# Reading a minibinder interface, mutation by mutation

Our target was a DUF3081 domain-containing protein from Endozoicomonas.

Target sequence: MDHHVDIQKCLVAFARILEKGERLEDSYLLDGITARSMDDGYTVTLSNRDCLLTIYFHNKFGLESTSQTTMDTFIKHLYQIAEQ

Starting minibinder: DDDDDDDDNDLLFLAVMLIVEATKLAKAAAKKSDKPEELFRAMQRVKTQLSEVKQELKKENKDDDNAKEFIKVLDKAIQVLQQQQQKLKKQIQ

Backbone model:
Amino acid sequence: MDHHVDIQKCLVAFARILEKGERLEDSYLLDGITARSMDDGYTVTLSNRDCLLTIYFHNKFGLESTSQTTMDTFIKHLYQIAEQ
Amino acid sequence: DDDDDDDDNDLLFLAVMLIVEATKLAKAAAKKSDKPEELFRAMQRVKTQLSEVKQELKKENKDDDNAKEFIKVLDKAIQVLQQQQQKLKKQIQ
């Protein structure tokens, strides 16, 4: 079940969370989504309670979720954030 | 020039990492750095890199809505660094 994930929109969502989100010690939080950058300089994550999207340099990514439904909801939410 | 696999997402990823770095530098300035000259120079390097990425996004992605949104965030990050640099300059003097 490969879903097309628009990584560009996910990166826009990441940038929006950094701009508008609540700043925590090692991350940013907006609308229940946590944005974090890793110390390796090549990895960022977006997560909620159910899903983890890991984006690597060179358009690589990993997506973990508790279900297809939670994955679809999470991705839709990221796109909504990117469009604000 | 020597890499044929030019990925538009690499430029956006670089923009994200520079925004992250700008945020870290602005946070460091708020904590009364004991090395304000080093912090000023680091901010200058990141500001230059942000400006370069912004110009590349404009060239490669004129009609792309995602690029336009990134440019807005990049401009904000540059502005924040400029404001912090002005404060540091007074502290150094």

Every structure and every change in binding described here was predicted by computer rather than measured.

## 1. K27R

We began with K27R, in the binder's first helix, where the lysine sat close to another positive charge, the target's R23. Computed binding stayed about level, and the starting design remained the running best. The arginine rested against target R23 and hydrogen-bonded to the backbone of target L24, but the like charges were still neighbours, which may have offset any benefit.

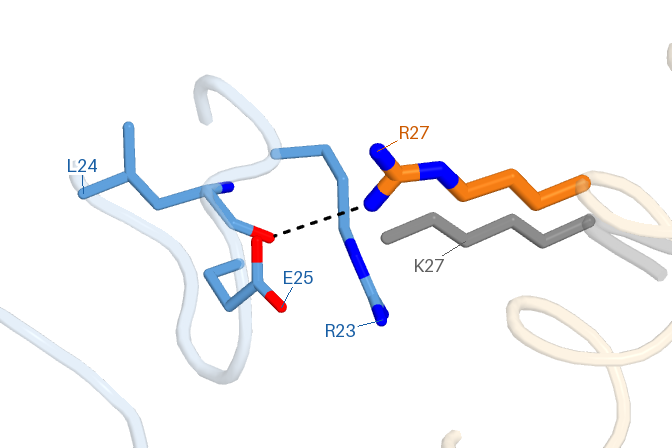
K27R beside target R23, L24 and E25, with the old side chain in gray, the new one in orange and target residues in blue. Dashes in these pictures mark polar contacts in a single prediction; some don't hold up in repeat predictions, and the text doesn't count them.

## 2. N9S

Near the beginning of that helix, N9S replaced an asparagine that hydrogen-bonded to target Q8 and N59. There was no real change in computed binding, and the mutation was set aside. Serine held on to target N59 alone, suggesting that the bond to Q8 was dispensable here.

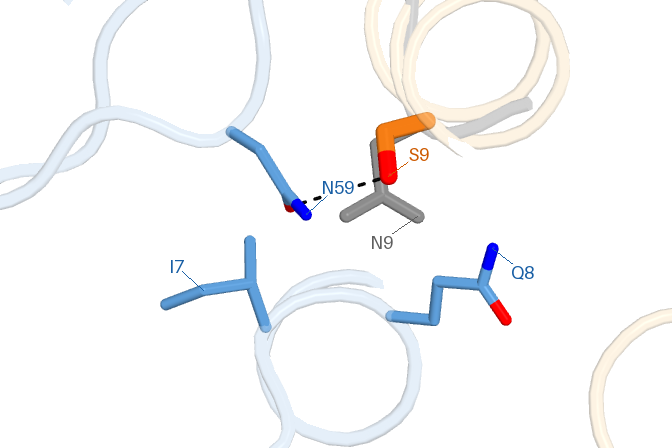
N9S with target I7, Q8 and N59.

## 3. V16K

Next came V16K, at a valine that nestled against the target's L11 and F14. Computed binding went down sharply, and the binder could not be placed on the target with confidence. That left no contacts to inspect, but a long, charged side chain was probably a poor fit for this hydrophobic spot.

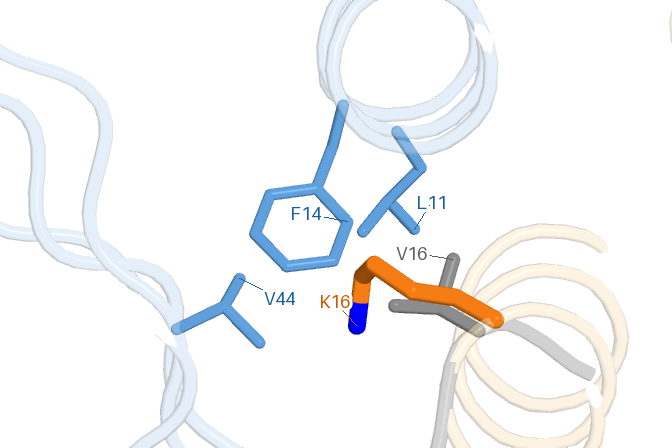
V16K with target L11, F14 and V44.

## 4. D5Q, N9T and V73L

This variant combined D5Q, N9T and V73L. Binder D5 had no lasting partner, N9 hydrogen-bonded to target Q8 and N59, and V73, in the third helix, lay against target A15.

Computed binding went up, making this the running best. On the binder, Q5 stayed unengaged, T9 bonded to target Q8 while touching both Q8 and N59, and L73 grazed target V12, A15, R16 and E19. Binder N66 also gained a hydrogen bond to target Q8. A better fit around that glutamine may have helped, though we could not credit any single mutation.

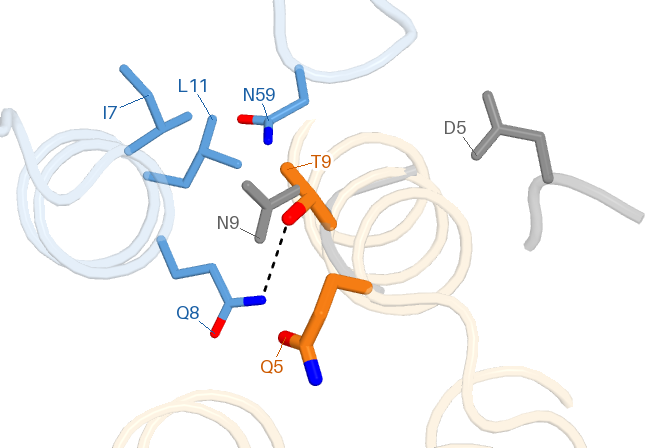
N9T and D5Q with target I7, Q8, L11 and N59.

## 5. F70Y

F70Y added a hydroxyl to a third-helix ring that sat on target L11, V12 and A15. The result was a large drop in computed binding. The tyrosine hydrogen-bonded to the backbone of target L11 and V12 but no longer reached A15, and binder N66 lost its packing against target Q8. Burying a hydroxyl in this nonpolar patch probably cost more than the new bonds repaid.

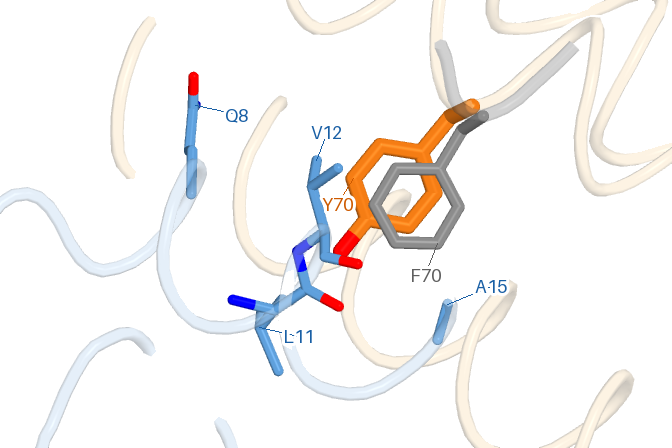
F70Y with target Q8, L11, V12 and A15.

## 6. N66S

One turn away, N66S shortened an asparagine that hydrogen-bonded to target Q8 and leaned on Q8 and V12. Computed binding fell. Serine only brushed those residues, and although binder L73 settled onto target A15, the shorter side chain apparently lacked the reach to do asparagine's job.

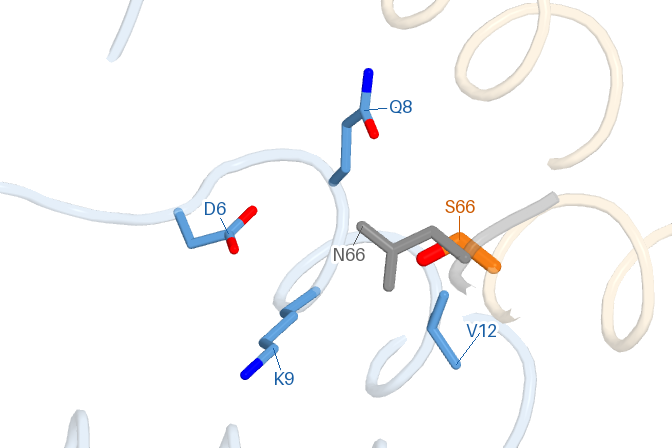
N66S with target D6, Q8, K9 and V12.

## 7. D6M, F13P and F70Y

D6M, F13P and F70Y arrived together. Binder D6 had hydrogen-bonded to target N59, and binder F70 had covered target L11, V12 and A15. Binder F13 had been lodged among target L11, Y42, T43, V44, I55, Y56 and F57.

Computed binding dropped steeply, and no reliable arrangement of the complex emerged. F70Y had already been very damaging alone. Proline, which removed an aromatic ring and tends to break helices, plausibly added to the harm, but its share could not be separated from that of D6M.

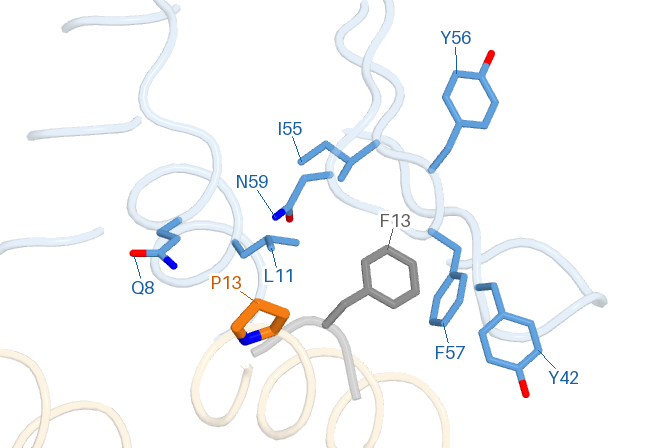
F13P with target L11, Y42, I55, Y56 and F57.

## 8. V16Y

With V16Y we returned to the valine that touched target L11 and F14. Computed binding went far down, with no dependable placement of the binder. Tyrosine and lysine differ greatly in chemistry, yet both are larger than valine, so lack of room looked like the common explanation.

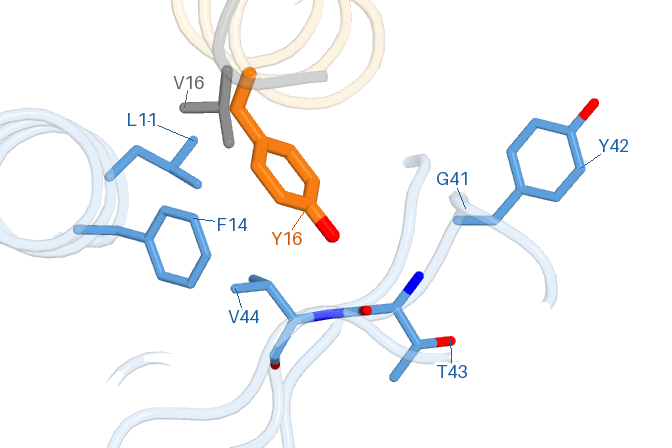
V16Y with target L11, F14, Y42 and V44.

## 9. F13A

F13A removed the ring that lay among target L11, Y42 to V44, and I55 to F57. Down went computed binding. Alanine retained only the contact with target F57, and the effects spread: binder T9 and D10 lost packing against target N59 and H58, respectively, and binder N66 lost its bond to target Q8. Binder M17 picked up target F57, but presumably could not make up for the vacated pocket.

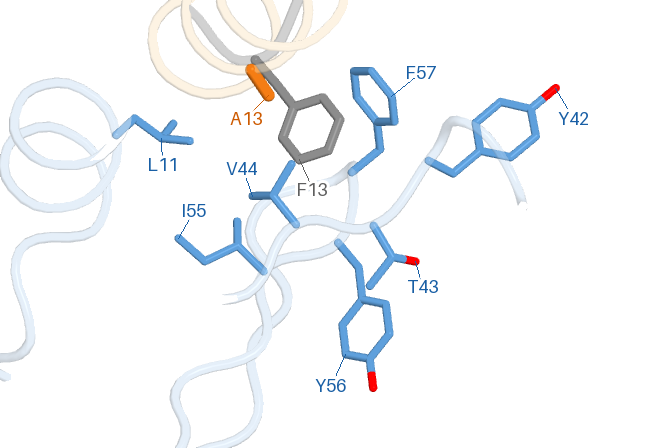
F13A with target L11, Y42, V44, I55 and F57.

## 10. D10W

D10W replaced an aspartate that rested against target F57 and H58 and hydrogen-bonded to both the backbone and the side chain of that histidine. Computed binding fell a long way. Tryptophan touched only target F57, and binder T23 came away from target Y28. This target loop seemed to need a compact hydrogen-bonding partner, for which extra hydrophobic surface was no substitute.

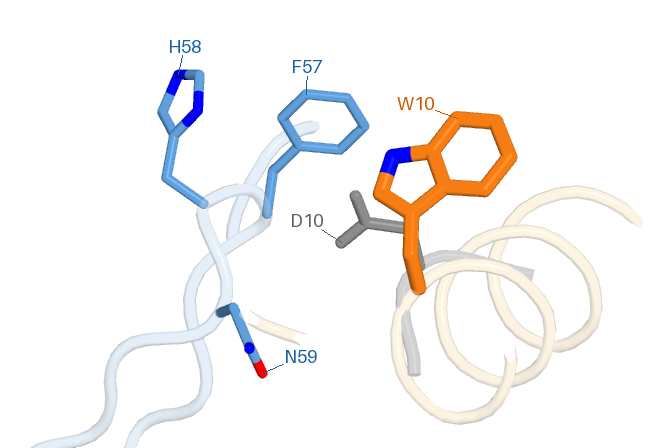
D10W with target F57, H58 and N59.

## 11. V16A

V16A put alanine in place of the valine facing target L11 and F14. Computed binding rose, and this variant became the running best. Alanine touched only target F14, but other contacts formed: binder V20 with target F14, binder N66 with target K9, and binder E69 with target V12. A smaller residue probably let both helices settle more snugly, which would also explain why lysine and tyrosine had fared so badly.

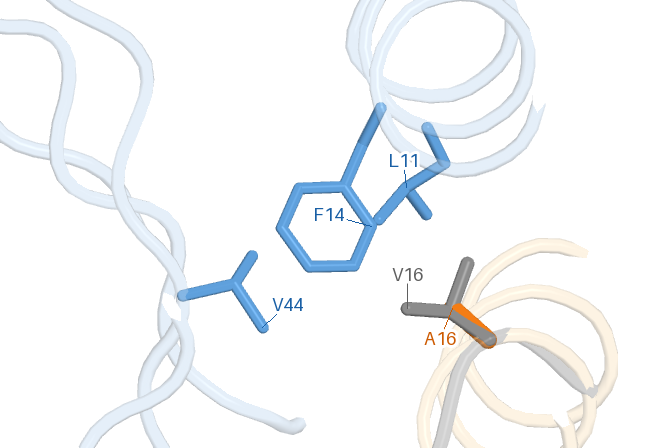
V16A with target L11, F14 and V44.

## 12. M17K

Next door, M17K exchanged a methionine that lay over target G41. This lowered computed binding. Lysine still reached the glycine, while binder I19 gained contact with target L18 and binder T23 a hydrogen bond to target Y28. The contacts did not explain the loss; one possibility was the cost of partly burying a charge.

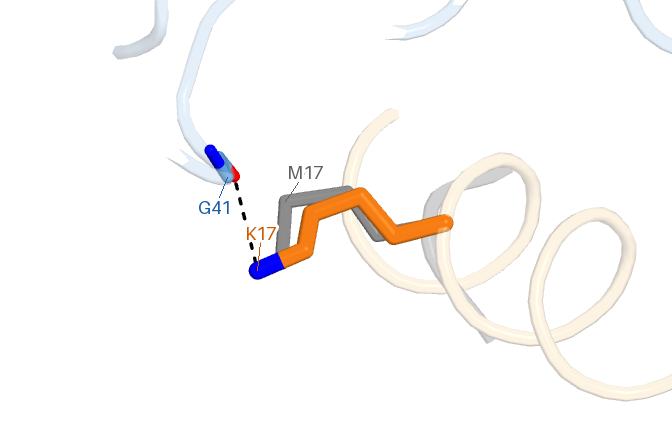
M17K with target G41.

## 13. I19S, T23L and K27P

Further along the first helix came I19S, T23L and K27P. The isoleucine had skimmed target A15 and L18, the threonine had met target Y28, and the lysine had leaned on target R23.

Computed binding went down heavily. Binder L23 kept target Y28 and made a backbone hydrogen bond to target R23, while the serine and proline made only glancing contacts. Binder K24 gained a salt bridge to target D39, but the third helix lost packing against target Q8, K9 and E19. A helix distorted by proline was a reasonable suspect, although this variant did not isolate it.

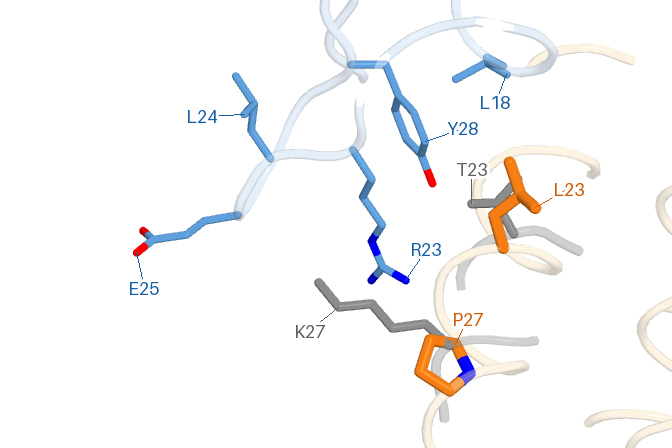
T23L and K27P with target L18, R23, E25 and Y28.

## 14. T23M

T23M changed only the threonine beside target Y28. Computed binding hardly moved, so the running best stood. Methionine kept that contact and added a backbone hydrogen bond to target R23, while binder I19 closed up against target L18. The site appeared to tolerate a longer side chain without rewarding it.

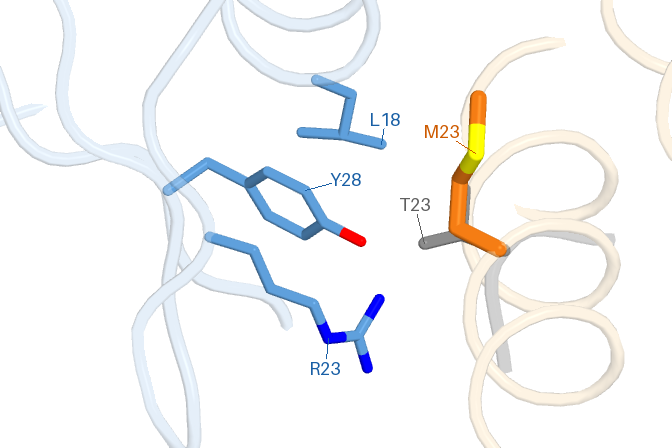
T23M with target L18, R23 and Y28.

## 15. T9E, V20S and E69L

The next variant carried T9E, V20S and E69L. Binder T9 had engaged target Q8 and N59, and binder V20 had fitted against target F14, L18 and S37. Binder E69 had touched target V12 and formed a salt bridge with target R16.

A steep fall in computed binding followed. The new glutamate bonded to target N59 but left Q8, the serine bonded to target S37 but left F14 and L18, and the leucine lay on target V12 and R16. Binder K24 found target S37 and D39, whereas binder N66 lost target Q8 and K9. Giving up hydrophobic packing and the hold on Q8 may both have mattered.

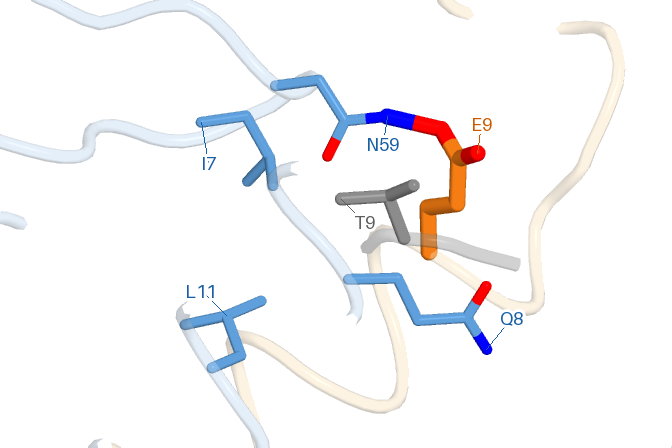
T9E with target I7, Q8, L11 and N59.

## 16. E69A

E69A, on its own, replaced the glutamate that contacted target V12 and paired with target R16. Computed binding went up, and the mutation joined the running best. Alanine kept the V12 contact and gave up the salt bridge, so the contacts offered no clear reason. Exposed salt bridges often contribute little, and alanine's preference for helices may have counted for more.

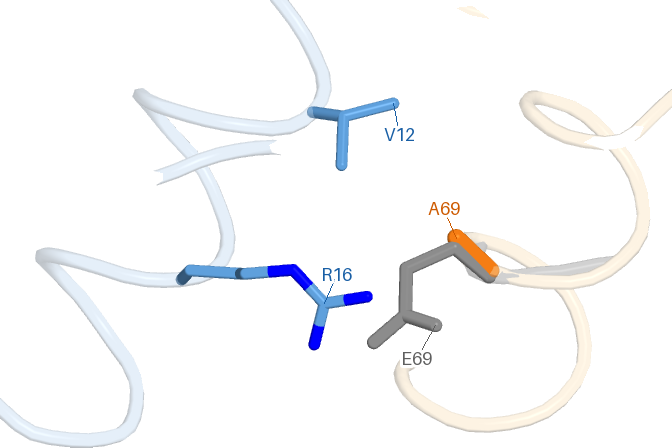
E69A with target V12 and R16.

## 17. D10G, V20L and K76N

D10G, V20L and K76N were tested as a set. The aspartate had held target F57 and H58, the valine had touched target F14, L18 and S37, and the lysine had formed a salt bridge with target E19.

Computed binding declined. Glycine merely grazed target F57, leucine shifted to target L18 and Y28, and asparagine hydrogen-bonded to target E19. Contacts with target Q8 and G41 were lost elsewhere. Losing the bonds to target H58 was a plausible cause, as with D10W, but the other mutations could have contributed.

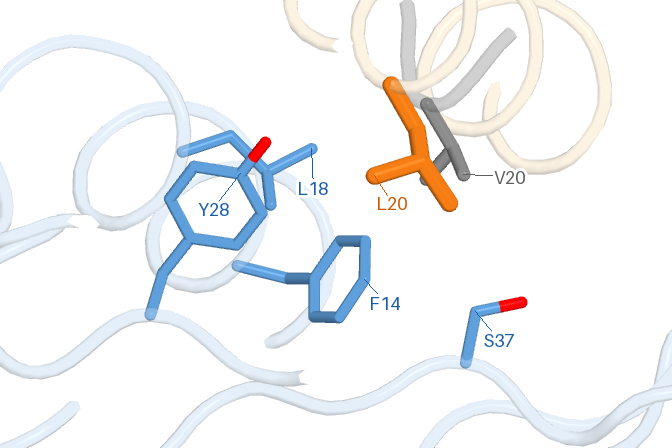
V20L with target F14, L18, Y28 and S37.

## 18. M17K

M17K came up again, now alongside E69A, at the methionine covering target G41. Computed binding went down here too. Lysine kept the glycine contact and added a hydrogen bond to target S37, so the contacts again left the loss unexplained. Seeing it in both backgrounds strengthened the inference that this site preferred an uncharged side chain.

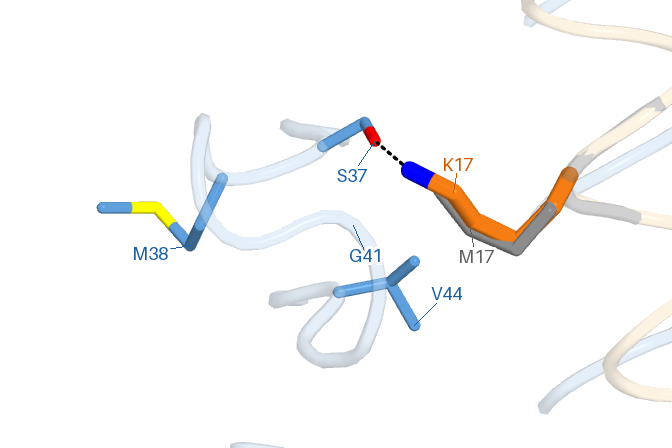
M17K with target S37, M38, G41 and V44.

## 19. A26V

A26V enlarged a first-helix alanine that had no consistent contact with the target. Computed binding was essentially unchanged, and the mutation was not kept. Valine just reached target R23, while binder K76 lost its salt bridge to target E19. The position was probably too peripheral to matter much.

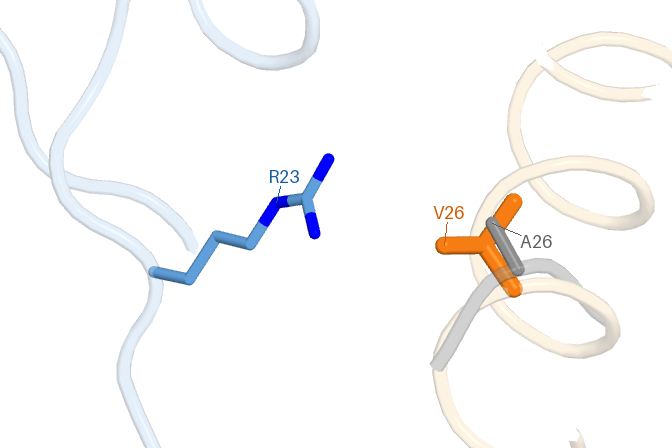
A26V with target R23.

## What the predictions favored

The overall best was variant 16, carrying D5Q, N9T, V16A, E69A and V73L. Its computed binding was far above that of the starting design, and its interface was predicted with confidence.

Final minibinder: DDDDQDDDTDLLFLAAMLIVEATKLAKAAAKKSDKPEELFRAMQRVKTQLSEVKQELKKENKDDDNAKAFIKLLDKAIQVLQQQQQKLKKQIQ

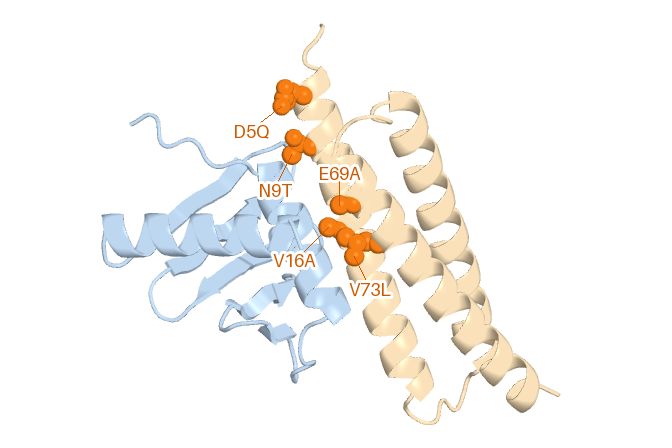
The whole final complex, with the target in pale blue, the binder in pale orange and side chains that differ from the start as orange spheres.

So what did this target want? In the binder's first helix, the predictions favored a large hydrophobic ring, F13, in the pocket around target Y42, V44, I55 and F57, and a small residue, A16, against target F14. They favored uncharged M17 over target G41 and, on evidence from combined mutations only, V20 against target F14 and L18. In the third helix, they favored the hydroxyl-free ring of F70 on target L11, V12 and A15, with alanine beside it at 69.

Among polar contacts, the predictions favored binder D10 bonding to target H58 and binder N66 reaching target Q8. Binder T9 and L73 also lay at the interface, though their separate contributions remained unknown, and positions 23, 26 and 27 accepted the single mutations tried without gain.

The things to avoid, by these predictions, were bulk at binder position 16, lysine at 17, tyrosine at 70, removal of the ring at 13 or the hydrogen bonds at 10 and 66, and probably proline within the first helix. Extra hydrogen bonds did not guarantee higher computed binding, and the single mutations that raised it both made a side chain smaller.